# Side-chain changes in a minibinder against a cyanobacterial chemotaxis response regulator

The target was a chemotaxis response regulator from Cyanobacteriota, or possibly one domain of it: MSKIEKIKVVLIEDSAVALEILQRLISSSEQIEVVGTAMDGAAGLEVIERTQPDVICTDLQMPGMDGLEFTREVMKRFPRPVLVISNAVQPTDVDNIYNLMQAGALDFFPKPTAGSAEDYERLKSTLITKIRVLASKKVG

The starting design was a 93-residue minibinder: SEDYLLELTPEQGREVWRIMSRLRRLFKRFFRLIKRLARRPRGGVEEARRAYRRLMRAYRRQARRTRATRLKKFIELLLMASEMLYVEFLRSR

In silico complex, binder last:
Amino acid sequence: MSKIEKIKVVLIEDSAVALEILQRLISSSEQIEVVGTAMDGAAGLEVIERTQPDVICTDLQMPGMDGLEFTREVMKRFPRPVLVISNAVQPTDVDNIYNLMQAGALDFFPKPTAGSAEDYERLKSTLITKIRVLASKKVG
Amino acid sequence: SEDYLLELTPEQGREVWRIMSRLRRLFKRFFRLIKRLARRPRGGVEEARRAYRRLMRAYRRQARRTRATRLKKFIELLLMASEMLYVEFLRSR
């Protein structure tokens, strides 16, 4: 009778390694499904339009469409919660995240790197929790 | 955009952005200080420590006073970035 609806996530990340890690972390949850991926902002907008996700996870350190332009287009055309995945160590990273939050991004998550199994489990739990919280938010 | 800031008036929203901008500038000043001190072969630990403590107090004060989700998340970013920078500097001494 009742069907459990999974939270739909789109991942935008230009690194195949990072995409694989993020997909594994997210897919470990029975409550979340990755419904699309893209490797740049323009492709991301088309995937979002087609799949209508609940949450968008994006890393905008790629050449091409400006990350600010991408986030503004999302908020204009398909307002959805945006989680920024970033290393966030340099002032340019902080500036980029500040500008993305000004344009409507709601949260950030540190980009995963090779590490211990204990770090993996903590990162997994943190990422899943952030996605679940964001899926409950309205944006406009 | 007020939907995810649910309890903010337009004036409160403008204040949130002013605070975020100020904290970002404080972080950038700290970053420049740490990079300048790192160019020295030795020392600078006390100056870095004092600046780091001042920065943490500013972050904590704003985190305690705000209910705005966006500001809280931005402070989390700044805390992480500032700590990583500071710890890296200390390891280099």

Structures and outcomes here were all computed, and none rested on a binding measurement.

The site centred on a target helix bearing Pro91, Val94, Ile97, Tyr98 and Met101, a largely hydrophobic surface with Asp95 and Gln102 as polar features. Target Val89, Leu106, Asp107 and Phe108 extended it across nearby loops and a strand. The binder's first helix lay along the target helix, while its third reached from Met101 over the strand to Val89. Each trial altered the best design so far, called the incumbent, and was compared with it.

## Trial 1: M20K+M84I

M20K+M84I ranked far worse than the starting design, which stayed in place. Binder Met20 had rested against target Tyr98 and Met101, and binder Met84 against target Val89. The variant could not be placed reliably, so its contacts were unknown. A charged lysine would plausibly suit that hydrophobic patch poorly, but neither change was tested alone.

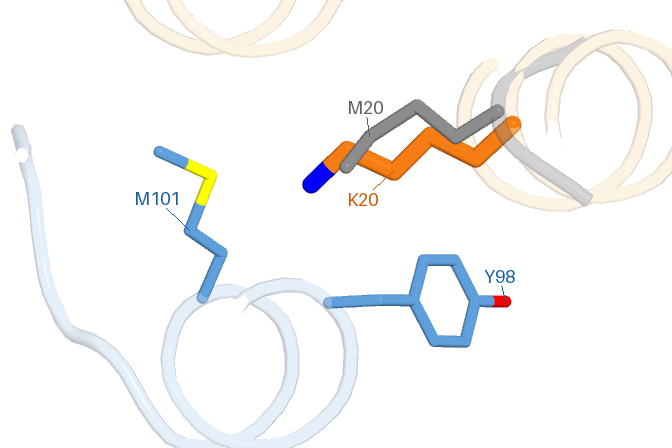
M20K, overlaid on the earlier pose, with the old side chain in gray, the new one in orange and target Tyr98 and Met101 in blue. Dashes in these pictures mark polar contacts in a single prediction; a bond that most other predictions lack is treated as absent in the text.

## Trial 2: F27P+E76I

F27P+E76I was predicted to diminish binding and was dropped. Binder Phe27 had covered target Pro91 and Val94, while binder Glu76 had touched target Phe108 near the like-charged Asp107. No dependable pose emerged. Proline may have disrupted the first helix, outweighing any relief of charge repulsion, though the two effects could not be separated.

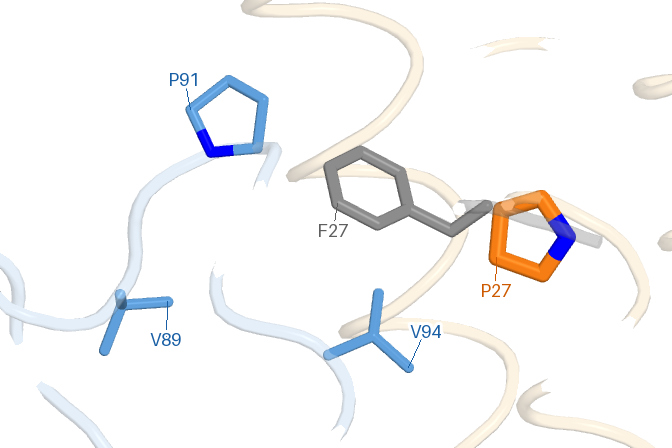
F27P beside target Val89, Pro91 and Val94.

## Trial 3: R24H+F31R

With R24H+F31R the modelled interaction got stronger, and the variant became the incumbent. Binder Arg24 had formed a salt bridge with target Asp95; histidine hydrogen-bonded to that carboxylate instead and still touched target Tyr98. At binder position 31, a phenylalanine lying on target Pro91 gave way to an arginine that paired with Asp95.

The pose shifted, bringing binder Leu77, Ala81 and Met84 against target Val89, Pro91 and Gln90, respectively. Binder Trp17 and Met20 left target Tyr98, and binder Lys28 lost its salt bridge to Asp95. The gain could have come from either change or from the new seating.

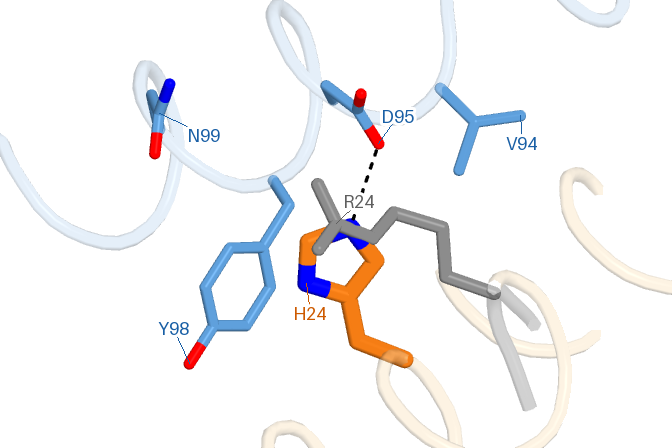
R24H with target Val94, Asp95, Tyr98 and Asn99.

## Trial 4: L6F

L6F ranked about level with the incumbent and was not kept. Leu6, in the binder's opening loop, had only grazed target Lys137, whereas phenylalanine reached target Leu106, Lys137, Lys138 and Val139. Extra contact with the target's tail apparently counted for little.

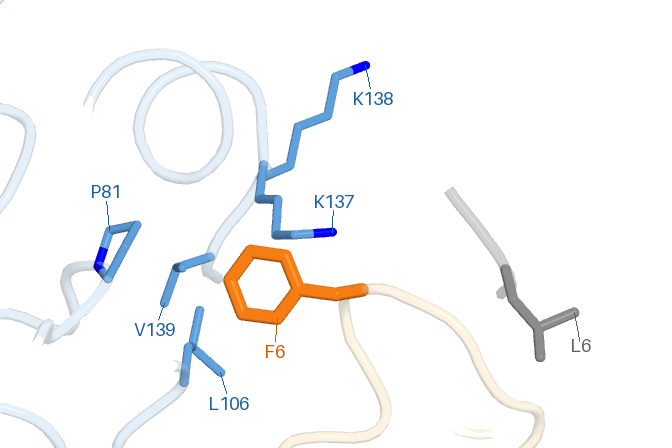
L6F near target Leu106, Lys137, Lys138 and Val139, with the old binder overlaid on the new pose.

## Trial 5: F74Y+A81F

F74Y+A81F left predicted binding essentially unchanged, so the incumbent stood. In the binder's third helix, Tyr74 kept phenylalanine's contacts with target Tyr98 and Met101 and added Val94 and Ile97. Binder Phe81 spread beyond alanine's partner, target Pro91, to Val89, Gln90, Val94 and Ile97. The first helix also gained contacts, but binder Leu77 lost target Val89 and binder Met84 lost target Gln90. The larger side chains may have redistributed the packing without improving it.

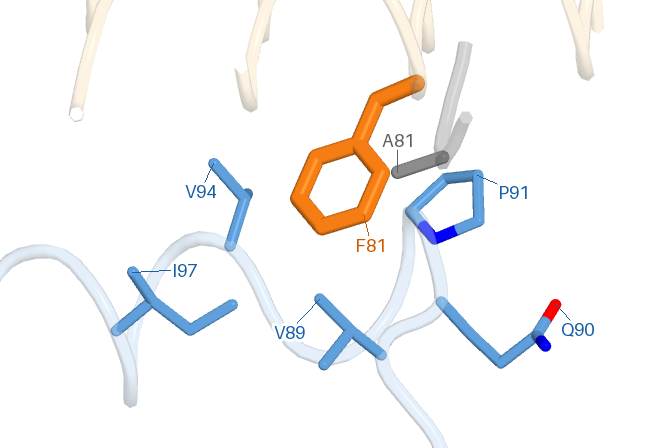
A81F among target Val89, Gln90, Pro91, Val94 and Ile97.

## Trial 6: A81Y

A81Y weakened the modelled interaction and was set aside. Where alanine had touched only target Pro91, tyrosine lay along target Ala88 through Pro91 and Val94, hydrogen-bonding to the backbone of Ala88 and Val89. Binder Leu77 again lost target Val89, but that had also happened in the neutral trial with Phe81. The contacts did not explain the decline.

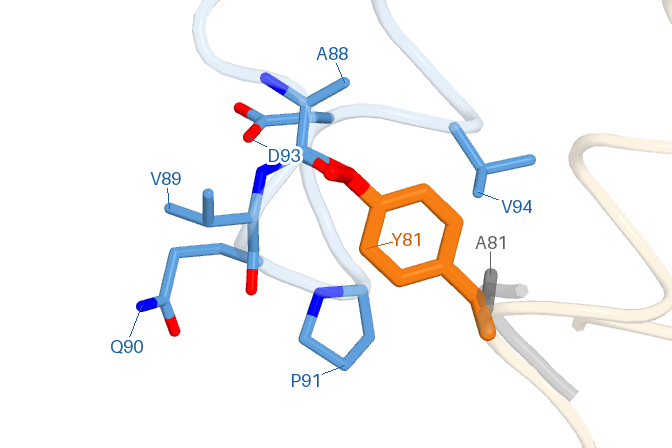
A81Y with target Ala88, Val89, Gln90, Pro91 and Val94.

## Trial 7: T69Y

T69Y was predicted to boost binding greatly and was carried forward. Thr69, in the binder's third helix, had made no lasting contact with the target. Tyrosine reached target Leu106, Asp107, Val133, Leu134 and Lys137, and hydrogen-bonded to Asp107. Its chemistry seemed well matched, offering a ring for the aliphatic patch and a hydroxyl for the adjoining polar residue.

Elsewhere, binder Met20 returned to target Tyr98, and binder Arg31 and Arg70 gained hydrogen bonds to the target backbone at Pro91 and Met101, respectively. As the only change, T69Y earned the credit, probably by anchoring the helix on an underused surface.

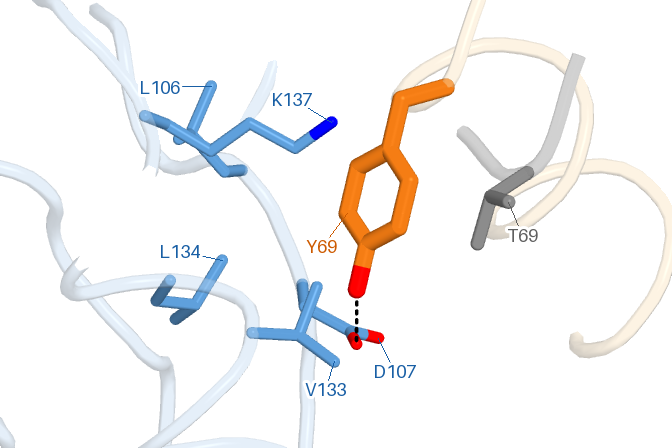
T69Y with target Leu106, Asp107, Val133, Leu134 and Lys137.

## Trial 8: L6Q

L6Q made no appreciable difference to the ranking and was not adopted. Binder Leu6 by now lay against target Lys137, Lys138 and Val139, and glutamine kept none of these contacts. Together with L6F, this suggested that the position mattered little whether it gained or lost packing.

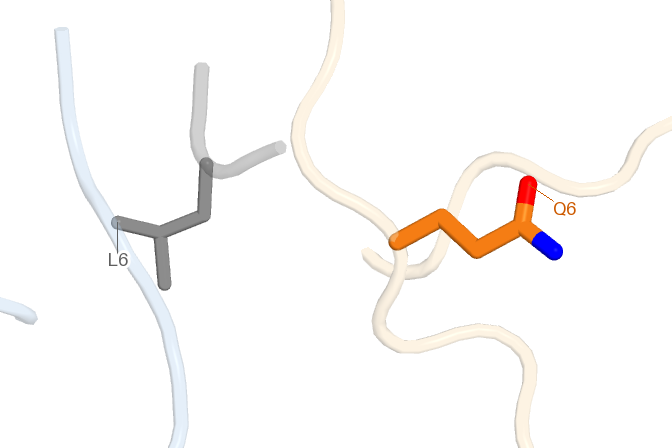
L6Q, with the old binder overlaid on the new pose and no target residue near enough to draw.

## Trial 9: R70K

After R70K the modelled interaction was about as strong as before, and arginine stayed. Binder Arg70 had hydrogen-bonded to the backbone of target Met101 and Ala105. Lysine retained the Met101 bond and traded packing on target Gly104 for Leu106. Another long, positively charged donor appeared sufficient at the end of the target helix, where backbone carbonyls tend to be exposed.

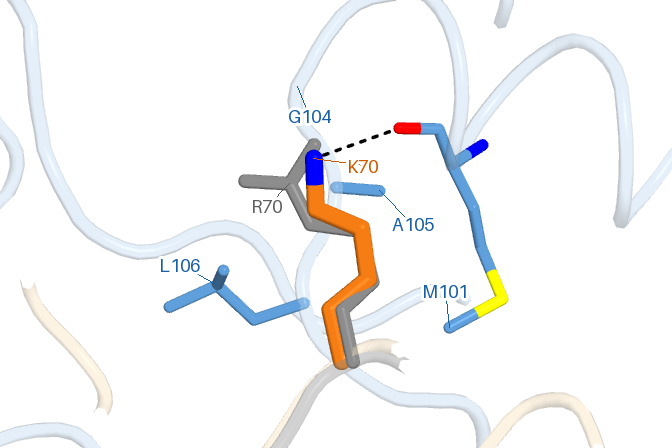
R70K beside target Met101, Gly104, Ala105 and Leu106.

## Trial 10: M80Y

M80Y ranked on a par with the incumbent and did not replace it. Binder Met80, in the third helix, had spanned target Val89 and Phe108, while tyrosine touched only Val89. Contacts also shifted around target Met101 and Gln102. Reaching Phe108 from this position seemed dispensable.

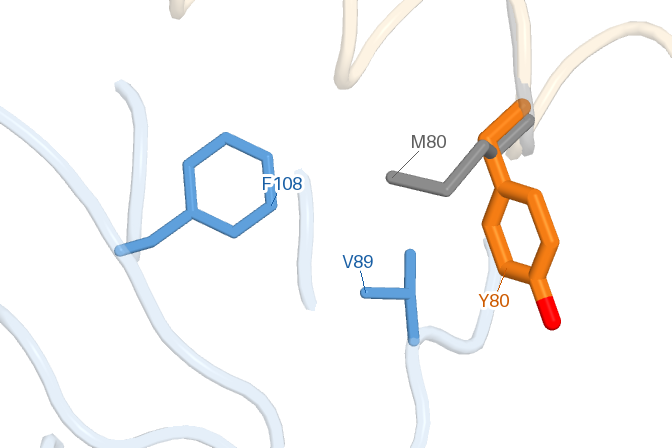
M80Y with target Val89 and Phe108.

## Trial 11: S1T

S1T had no clear effect on predicted binding and was left behind. Neither serine nor threonine at the binder's amino terminus touched the target consistently, which fitted the neutral result.

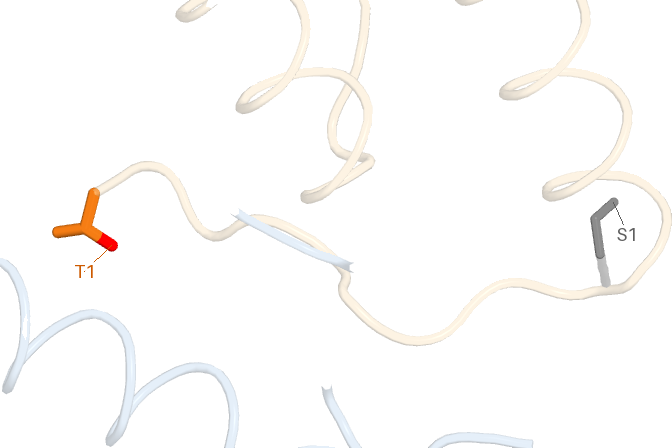
S1T, with the old binder superimposed on the new pose and no target residue in drawing range.

## Trial 12: Y4F+F27H

Y4F+F27H ranked much the same, leaving the incumbent in place. Binder Tyr4 had touched target Met75 and Gly104 from the opening loop; phenylalanine found no stable partner. Binder His27 kept target Val94 but gave up Pro91, against which binder Arg31 now packed, perhaps in compensation. Tolerance of histidine hinted that trial 2 had involved more than losing a phenyl ring.

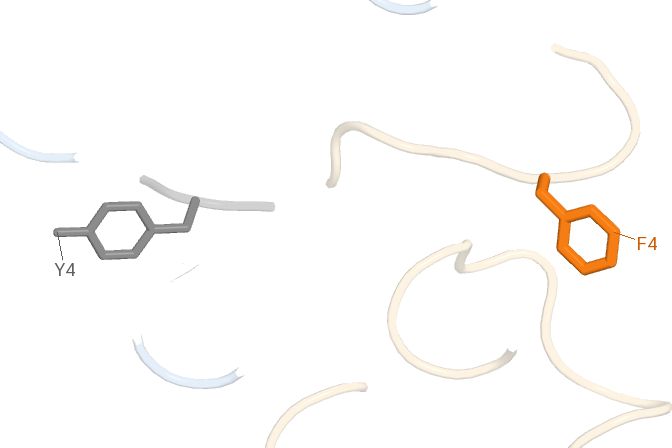
Y4F, with the old binder laid over the new pose and no target residue close enough to show.

## Trial 13: W17K

W17K strengthened the modelled interaction and gave a new incumbent. Trp17, in the binder's first helix, had leaned on target Met101 and Gln102. Lysine kept the Gln102 contact and added a backbone hydrogen bond to it. Binder Met20 also reached Gln102, while binder Arg70 lost target Gly104 and Ala105.

A flexible, polar side chain may have suited this edge better than a bulky indole. However, the same Gln102 contacts had appeared with tryptophan in the neutral L6Q and M80Y trials, so they alone did not explain the gain.

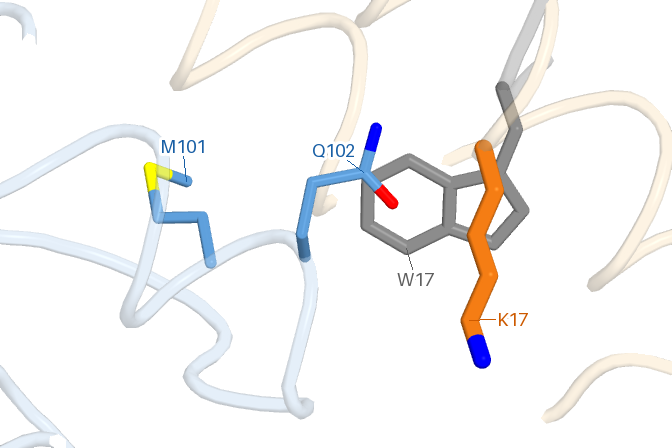
W17K next to target Met101 and Gln102.

## Trial 14: R70W

R70W was predicted to diminish binding sharply and was rejected. Binder Arg70 had hydrogen-bonded to the backbone of target Met101 and lain against Met101 and Leu106. Tryptophan kept only the Met101 packing, and the binder adopted a different pose. Since lysine had been tolerated, the likely need was a slender, cationic donor able to reach the backbone.

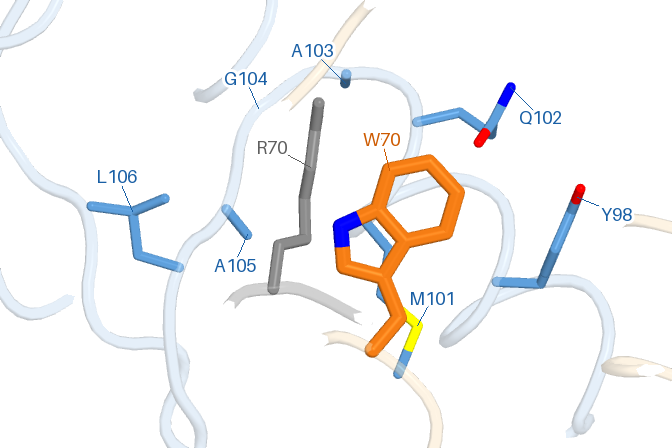
R70W with target Tyr98 and the stretch from Met101 to Leu106.

## Trial 15: Y69A+L77I

Under Y69A+L77I the modelled interaction got far weaker, and the incumbent held. Binder Ala69 lost all of tyrosine's contacts with target Leu106, Asp107, Val133 and Leu134, including the hydrogen bond. Binder Ile77 kept target Val89, Ile97 and Phe108 but lost Val94. Given trial 7, removing the tyrosine was the likelier cause, although a cost from the β-branched isoleucine could not be excluded.

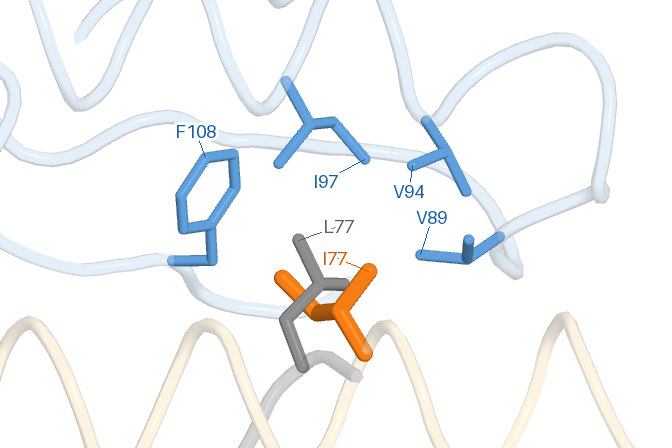
L77I among target Val89, Val94, Ile97 and Phe108.

## Trial 16: M84Q

M84Q ranked about even and was not retained. Binder Met84, late in the third helix, had covered target Val89, Gln90 and Pro91, whereas glutamine touched only Pro91. The lost packing apparently contributed little.

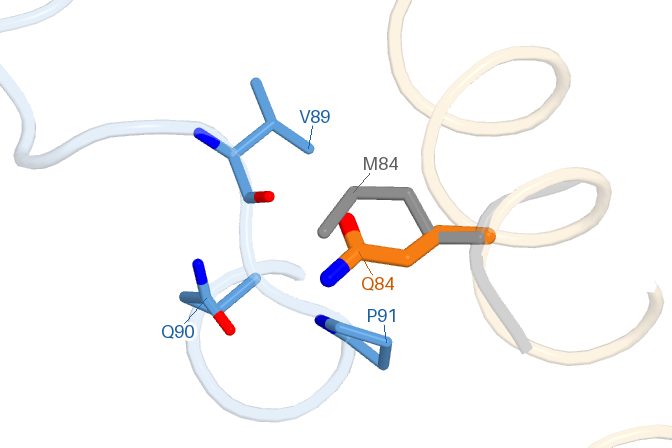
M84Q beside target Val89, Gln90 and Pro91.

## Trial 17: L6I+M84K

L6I+M84K left predicted binding about where it was, and neither change was kept. Binder residue 6 switched from target Lys137 to Val133, and neighbouring binder Glu7 stopped packing against target Lys138. Binder Lys84, like glutamine, retained only target Pro91. Both positions again behaved as tolerant edges, which pointed indirectly to M20K as the trouble in trial 1.

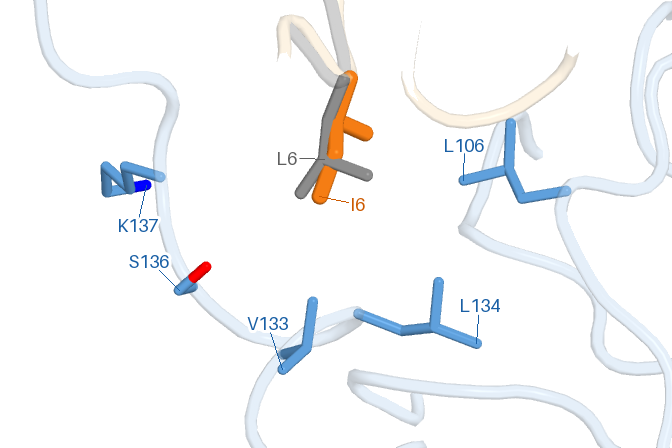
L6I with target Leu106, Val133, Leu134, Ser136 and Lys137.

## The final design: W17K+R24H+F31R+T69Y

The best design came from trial 13 and ranked far better than the start, with a confidently predicted interface.

Its sequence was: SEDYLLELTPEQGREVKRIMSRLHRLFKRFRRLIKRLARRPRGGVEEARRAYRRLMRAYRRQARRTRAYRLKKFIELLLMASEMLYVEFLRSR

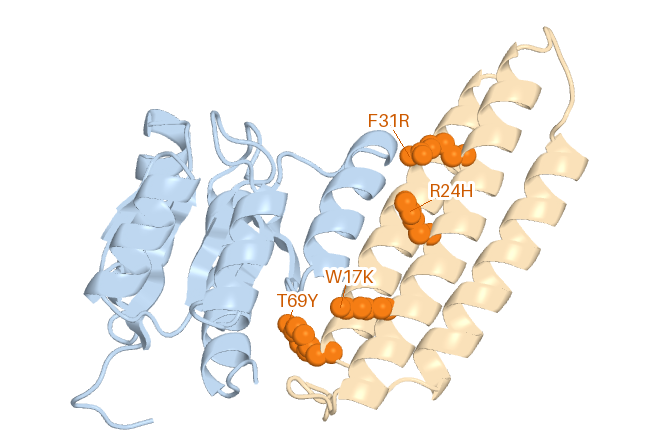
The whole final complex, with the target in pale blue, the binder in pale orange and side chains differing from the start as orange spheres.

## What this target wants from a binder

The predictions most clearly favored tyrosine at binder position 69, covering target Leu106, Val133 and Leu134 while hydrogen-bonding to Asp107. At binder position 70 they favored arginine or lysine, reaching the backbone of target Met101. On the first helix they preferred lysine to tryptophan at position 17, beside target Gln102, and favored binder His24 with Arg31, tested only as a pair, around target Asp95.

Binder Met20, Phe74 and Leu77 covered the hydrophobic centre, including target Val94, Ile97, Tyr98, Met101 and Phe108. The results were consistent with keeping these positions largely nonpolar, although none was changed alone. Binder positions 1, 4, 6, 80 and 84 accepted substitutions without predicted gain.

The predictions disfavored tryptophan at binder position 70 and tyrosine at 81. Lysine at 20, proline at 27 and alanine at 69 were also suspect, on the evidence of paired changes. Added contact alone was a poor guide: larger rings brought no benefit near target Val89, whereas a tyrosine beside target Leu106 and Asp107 brought a large predicted gain.